# Mutating a nanobody against a DUF4844 domain-containing protein

The target is a DUF4844 domain-containing protein from Gammaproteobacteria.

Target sequence: MKLPTVLAILFLFGCDAKAESVLENSPQVIASLESLEARDKFDEDVSSFYPGAPSESQRLKAETILNRAIGSLIKFGKPGPSEEQFWQVMEIAARAYAVMDSEEMDRALSYMEEIMDIYGIQSSGGRLNRWRYGFDPS

Starting nanobody binder, numbered sequentially along the chain: QLQLVESGGGLVQAGGSMRLSCAASGTFIILVMGWHRQAPGKQRELVAKIRGGSTSYDDSVKGRFTISRDNTKNTVYLQMNSLKVEDTAVYYCAAVPLGGRGQGYWGQGTQVTVSS

Folding the sequences together gives this model.
Amino acid sequence: MKLPTVLAILFLFGCDAKAESVLENSPQVIASLESLEARDKFDEDVSSFYPGAPSESQRLKAETILNRAIGSLIKFGKPGPSEEQFWQVMEIAARAYAVMDSEEMDRALSYMEEIMDIYGIQSSGGRLNRWRYGFDPS
Amino acid sequence: QLQLVESGGGLVQAGGSMRLSCAASGTFIILVMGWHRQAPGKQRELVAKIRGGSTSYDDSVKGRFTISRDNTKNTVYLQMNSLKVEDTAVYYCAAVPLGGRGQGYWGQGTQVTVSS
Repeated sequence: MKLPTVLAILFLFGCDAKAESVLENSPQVIASLESLEARDKFDEDVSSFYPGAPSESQRLKAETILNRAIGSLIKFGKPGPSEEQFWQVMEIAARAYAVMDSEEMDRALSYMEEIMDIYGIQSSGGRLNRWRYGFDPS
Repeated sequence: QLQLVESGGGLVQAGGSMRLSCAASGTFIILVMGWHRQAPGKQRELVAKIRGGSTSYDDSVKGRFTISRDNTKNTVYLQMNSLKVEDTAVYYCAAVPLGGRGQGYWGQGTQVTVSS
């Protein structure tokens, strides 16, 4: 006696769903992302030792990198990006900042932390640190 | 929260030297550390900062002050040489940690007084 192949296929589909969780693009998340996208970024901030970008051209370049990442997250629509897709978007942005000055990279990390807060992501799993320094934190 | 513990400071004659220290608490990864100062009746001004091994100084202290960081202690130092009366101020340590959303954290300040 053979079990029908249809039952085995149904169980296999159920087992694959745990590989990734999906981040919710709720109306509140989308509104928060749009608010951050619209905000002027990479301006001087004395309280964080950030002198602003060295020129308006460099400010716009740095801002565009982050806004492209934000736009990609919005473009996933509903339900939202997977965690893997989210971190792929962030990593692309981080690589673009790696060719800029460390001042802009460090400022960009603070905006990425804000994006994490928008999605309720508590930890980057060491990603932000590795992208900045390339070492294992203790 | 990140806590900064400053040490050093005090009274010194013009032309003298002094070393300030500031240790950051905990296991935070610190993106930038540095020193500001505030003289009576004046605004707080940046003196020196260190970010990833790169140093920056206010023009008024360049060549006289040296900022450095101990890689093993999350500690920043300010070596102040050839001190002038106009260097008299409260000196504040500041740091920006990774995970702090760009927020700077400040020590309580230490008085440096340079007498003629």

All structures and binding effects here come from computation, not measurement.

## Design 1

Q: The binder's Ile29 to Lys (CDR1) comes with Gly99 to His (CDR3). The starting binder has no reliable pose, so its contacts are unknown. Is the prediction stronger binding, weaker binding, or no change?

A: Weaker binding. The pose remains uncertain, and neither mutation can be singled out. The start stays the running best.

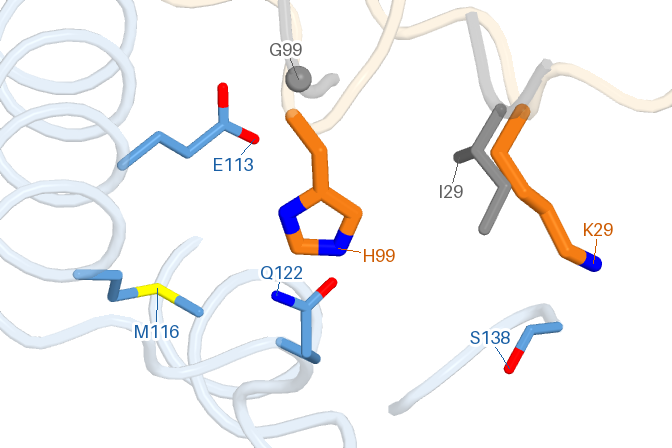
Ile29 to Lys and Gly99 to His, with the old binder laid onto the new pose, old side chains gray, new ones orange, and target Glu113, Met116, Gln122 and Ser138 blue. Here and below, any dashes link polar atoms that lie close in one sampled model; only those that persist from model to model count as bonds in the text.

## Design 2

Q: The binder's Leu31 to Ile (CDR1) and Lys49 to Arg (CDR2) replace residues with no established contacts. Which better describes the prediction: stronger than the running best, or weaker?

A: Weaker. Both mutations are conservative, and there is no dependable pose to explain the decline.

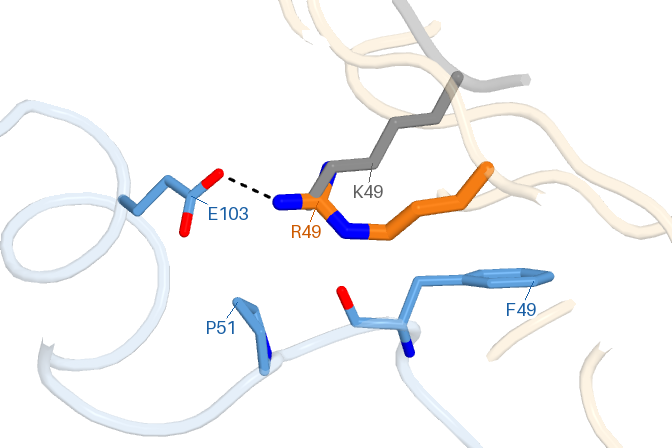
Lys49 to Arg, with target Phe49, Pro51 and Glu103.

## Design 3

Q: The binder's Ile30 to Leu and Leu31 to Met alter CDR1 neighbors whose contacts are unknown. Could you check whether the target gets a stronger predicted partner?

A: No, a weaker one. Both positions stay hydrophobic, and the unsettled pose leaves the cause open.

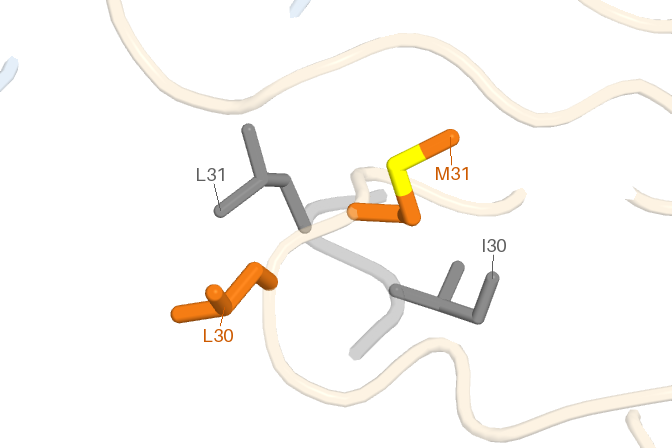
Ile30 to Leu and Leu31 to Met, with the old binder laid onto the new pose and no target residue near enough to draw.

## Design 4

Q: The binder's Arg101 to Gly removes a positive CDR3 side chain with no established partner. Is this variant worth pursuing for binding?

A: No, it is predicted to bind worse. Lost charge or added flexibility could matter, but no trustworthy contacts support either idea.

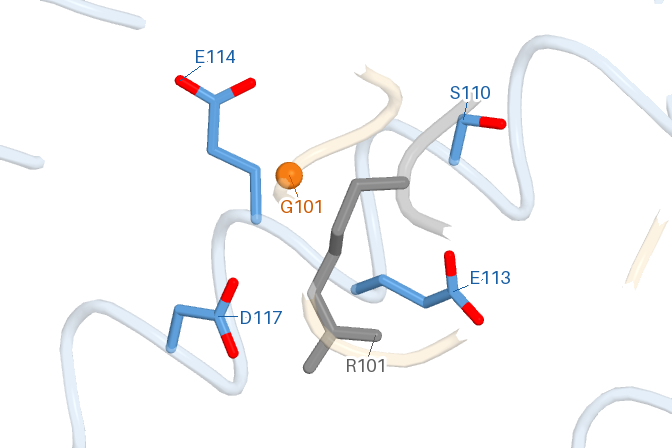
Arg101 to Gly, with target Ser110, Glu113, Glu114 and Asp117.

## Design 5

Q: The binder's Gly104 to Thr adds a side chain at a CDR3 position with unknown contacts. Which bin fits: stronger binder, weaker binder, or no change?

A: A far stronger predicted binder. A well-defined pose appears, with Thr104 resting against target Ser47 and hydrogen-bonding to its backbone. A small, uncharged side chain may steady the loop better than flexible glycine. This becomes the running best, and Thr104 is carried forward.

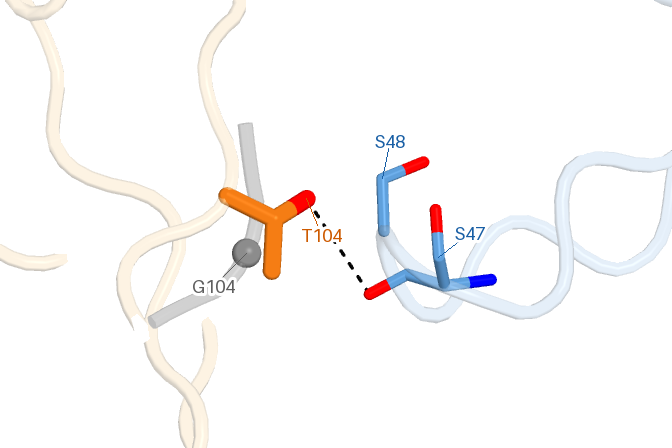
Gly104 to Thr, with target Ser47 and Ser48.

## Design 6

Q: The binder's Leu31 to Ile changes a CDR1 residue lying against target Asp106 and Tyr133. Is the variant better described as stronger or weaker than the running best?

A: Weaker, by prediction. Ile31 keeps target Asp106 but loses Tyr133, which binder Leu98 now touches. Leucine's shape probably spans this patch better.

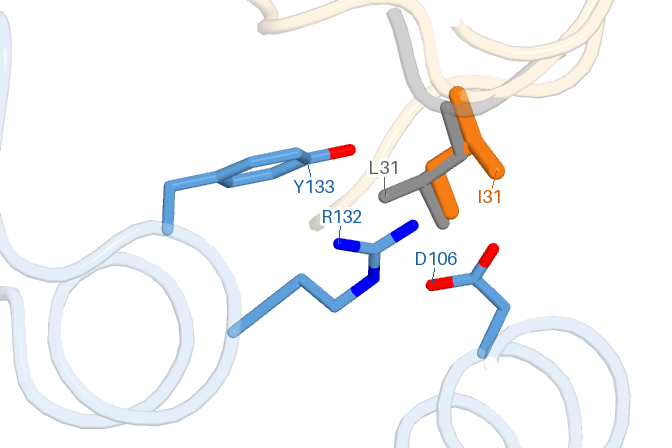
Leu31 to Ile, with target Asp106, Arg132 and Tyr133.

## Design 7

Q: The binder's Val96 to Lys replaces a CDR3 residue nestled against target Ser48. Does this give the target a stronger partner?

A: No, a far weaker one is predicted, with no reliable pose. A long, charged side chain probably fits poorly where compact valine sits.

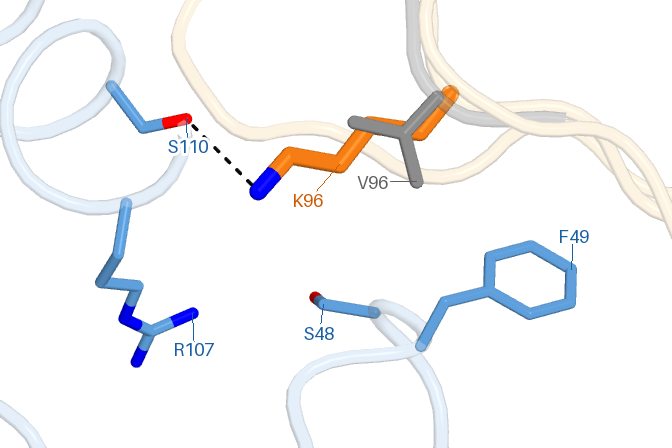
Val96 to Lys, with target Ser48, Phe49, Arg107 and Ser110.

## Design 8

Q: The binder's Gly102 to Pro alters a CDR3 residue that only grazes target Ser110 and Glu113. Is it worth pursuing?

A: No, predicted binding is much worse, and the pose becomes uncertain. Such light contacts hardly explain the loss, but proline may forbid a backbone shape the loop needs.

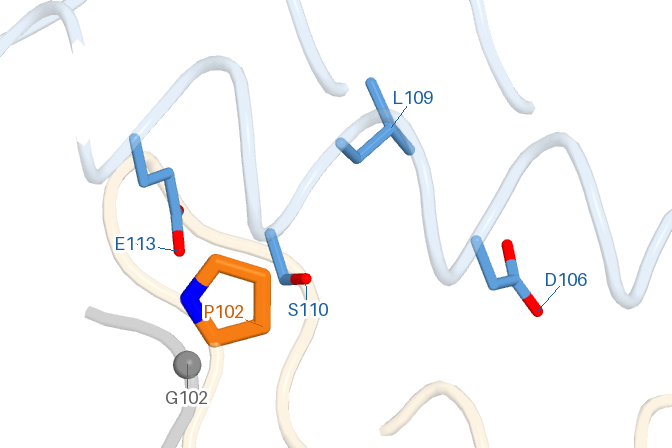
Gly102 to Pro, laid onto the earlier design's pose, with target Asp106, Leu109, Ser110 and Glu113.

## Design 9

Q: The binder's Arg51 to Phe is in CDR2. The arginine leans on target Glu103, forms salt bridges with Glu103 and Asp106, and hydrogen-bonds to the target's Phe49 backbone. Stronger binder, weaker binder, or no change?

A: A far weaker predicted binder, without a dependable pose. Phenylalanine's side chain offers neither charge nor a hydrogen-bond donor, which likely leaves this acidic patch unsatisfied.

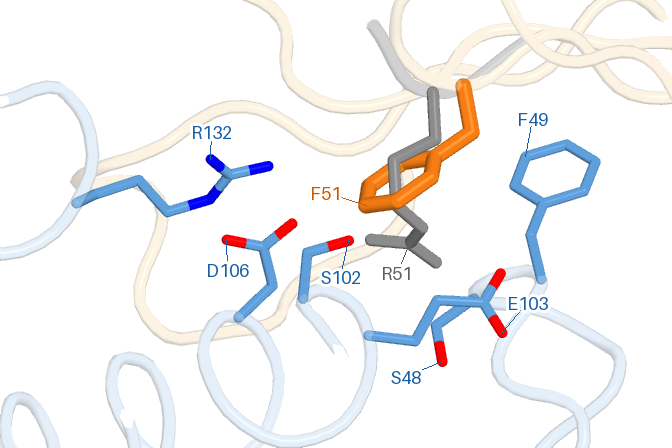
Arg51 to Phe, with target Phe49, Glu103, Asp106 and their neighbors.

## Design 10

Q: The binder's Val32 to Leu (CDR1) comes with Leu98 to Met (CDR3). Val32 touches target Phe49, while Leu98 sits against target Leu109, Leu128 and Asn129. Which describes the variant: stronger or weaker?

A: Much weaker in the prediction, and it cannot be placed reliably. Shape may matter as well as hydrophobicity, though either mutation could be responsible.

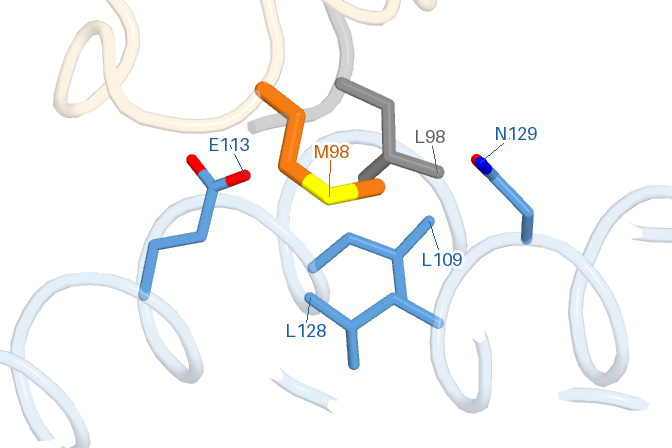
Leu98 to Met, with target Leu109, Glu113, Leu128 and Asn129.

## Design 11

Q: The binder's Gly99 to Asp changes a CDR3 residue whose backbone hydrogen-bonds to target Glu113. Can you tell whether the target gains a stronger partner?

A: It gets a far weaker predicted partner. The hydrogen bond survives, but Asp99 brings its negative charge close to that of target Glu113, so repulsion is a likely cause.

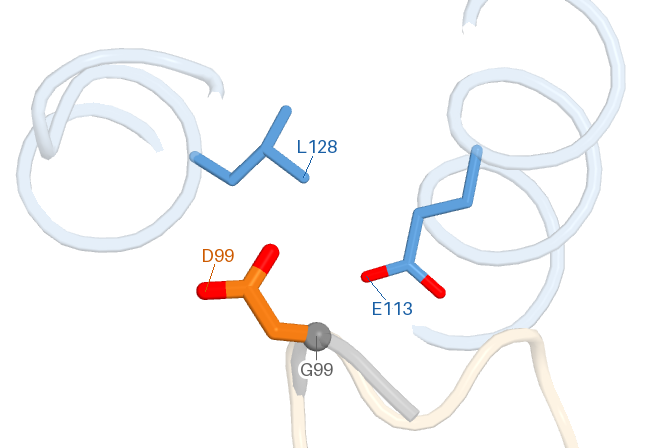
Gly99 to Asp, with target Glu113 and Leu128.

## Design 12

Q: The binder's Ile29 to Asp (CDR1) comes with Thr104 to Asp (CDR3). Ile29 rests on target Tyr133, Pro137 and Ser138, while Thr104 touches target Ser47 and hydrogen-bonds to its backbone. Is the pair worth pursuing?

A: No, computed binding is far worse, and no clear pose remains. Burying a charge at either site could be costly, but the effects cannot be separated.

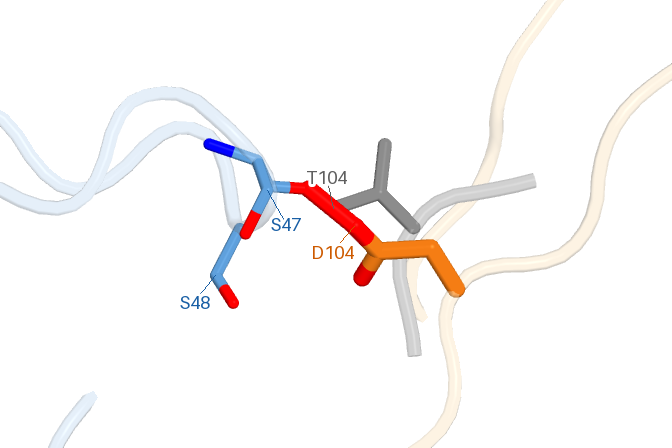
Thr104 to Asp, with target Ser47 and Ser48.

## Design 13

Q: The binder's Arg51 to Lys swaps the CDR2 residue that engages target Glu103, Asp106 and the Phe49 backbone. Where does it belong: stronger binder, weaker binder, or no change?

A: A weaker predicted binder. Lys51 keeps the salt bridges and the packing against target Glu103 but loses the backbone hydrogen bond. The loss is milder than with phenylalanine, suggesting that charge does part of the job and arginine's broad hydrogen-bonding tip adds to it.

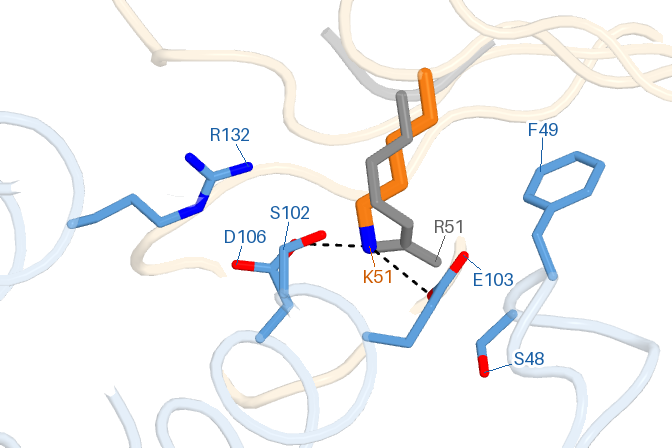
Arg51 to Lys, with target Phe49, Glu103, Asp106 and their neighbors.

## Design 14

Q: The binder's Ile29 to Asp and Leu31 to Ile both lie in CDR1. Ile29 contacts target Tyr133, Pro137 and Ser138, and Leu31 contacts target Asp106 and Tyr133. Is the variant stronger or weaker than the running best?

A: Weaker, as modelled. Asp29 only brushes target Asn129 and Tyr133, while Ile31 meets target Asp106 and Arg132. Looser packing on Tyr133 may contribute, but Leu31 to Ile is unfavorable alone, so Asp29's share is unclear.

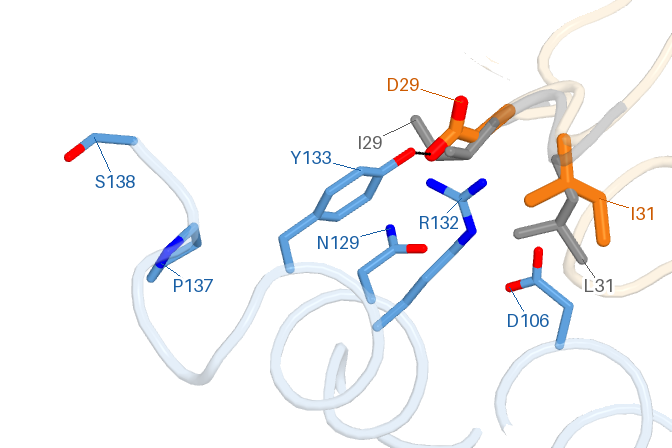
Ile29 to Asp and Leu31 to Ile, with target Asp106, Asn129, Arg132, Tyr133, Pro137 and Ser138.

## Design 15

Q: The binder's Gly34 to Met enlarges a CDR1 residue in faint contact with target Phe49. Would you expect a stronger partner for the target?

A: No, the prediction is a much weaker one, with an uncertain pose. Methionine may fill room that the target's aromatic ring needs.

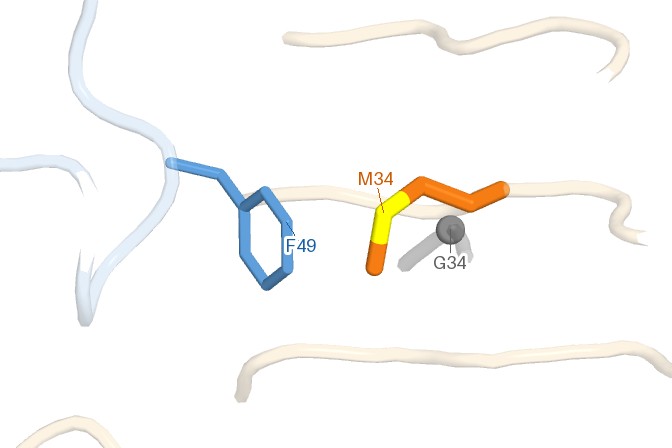
Gly34 to Met, with target Phe49.

## Design 16

Q: The binder's Leu31 to Arg puts a positive charge at the CDR1 position touching target Asp106 and Tyr133. Is it worth pursuing for binding?

A: No, it is predicted to bind worse. Arg31 touches target Asp106 and hydrogen-bonds to its backbone and to Ser110. Binder Arg51 trades its hydrogen bond to target Phe49 for one to Ser102 and nears the target's positive Arg132. Binder Ile29 loses target Tyr133, and binder Leu98 exchanges target Leu109 for Tyr133. These disturbances apparently outweigh the new bonds.

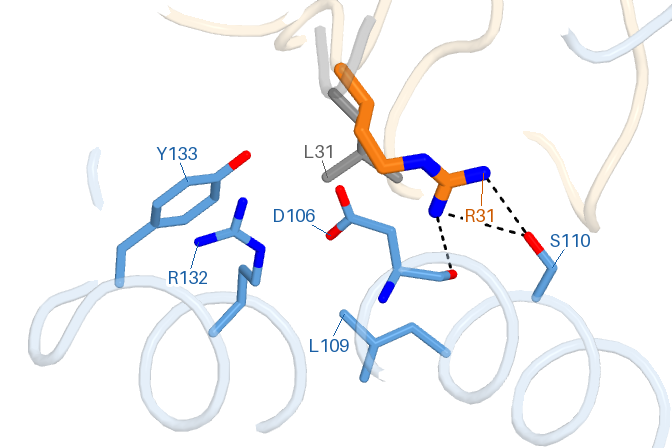
Leu31 to Arg, with target Asp106, Leu109, Ser110, Arg132 and Tyr133.

## Design 17

Q: The binder's Ile29 to Ser (CDR1) comes with Thr104 to Ala (CDR3). Ile29 lies against target Tyr133, Pro137 and Ser138, while Thr104 touches and hydrogen-bonds to target Ser47. Which bin fits: stronger binder, weaker binder, or no change?

A: A stronger predicted binder. Ser29 hydrogen-bonds to target Asn129, and Ala104 lightly touches target Ser47 and Ser48. The new bond may help, and threonine's appears dispensable, but neither mutation can be credited alone. Both enter the running best.

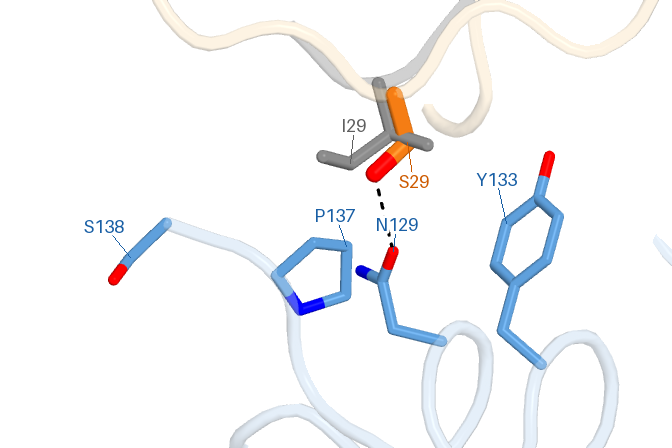
Ile29 to Ser, with target Asn129, Tyr133, Pro137 and Ser138.

## What this target wants from a binder

Design 17 is the overall best, predicted to bind far better than the start. Its net mutations are Ile29 to Ser and Gly104 to Ala.

Final sequence: QLQLVESGGGLVQAGGSMRLSCAASGTFSILVMGWHRQAPGKQRELVAKIRGGSTSYDDSVKGRFTISRDNTKNTVYLQMNSLKVEDTAVYYCAAVPLGGRGQAYWGQGTQVTVSS

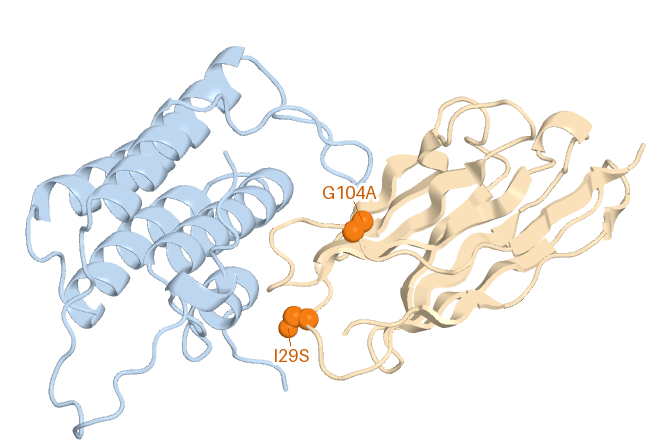
The final complex, with the target pale blue, the binder pale orange, and the changed side chains, Ser29 and Ala104, as orange spheres.

At the target's loop from Val46 to Phe49, the predictions favor close, largely hydrophobic packing. Binder Val32, His36, Leu46, Lys49 and Ala94 surround target Phe49, while binder Val96 and Trp106 meet target Ser48 and Ser47, respectively. Binder position 34 seems to need the room glycine leaves, and 104 suits a small, uncharged side chain: threonine, or alanine alongside Ser29.

Along the target's acidic helical surface, the predictions favor positive charges and hydrogen-bond donors. Binder Lys49 pairs with target Glu103, binder Arg51 with target Glu103 and Asp106, and binder Arg101 with target Asp117. The backbones of binder Gly99 and Arg101 hydrogen-bond to target Glu113. Nearby, the favored binder keeps Leu31 against target Tyr133 and Leu98 against target Leu109 and Leu128, and its small, polar Ser29 reaches target Asn129.

The predictions argue against replacing binder Arg51 or Leu31 even with their close relatives lysine and isoleucine. They also disfavor bulk at binder position 34, a long charged side chain at 96, negative charge at 99 and proline at 102.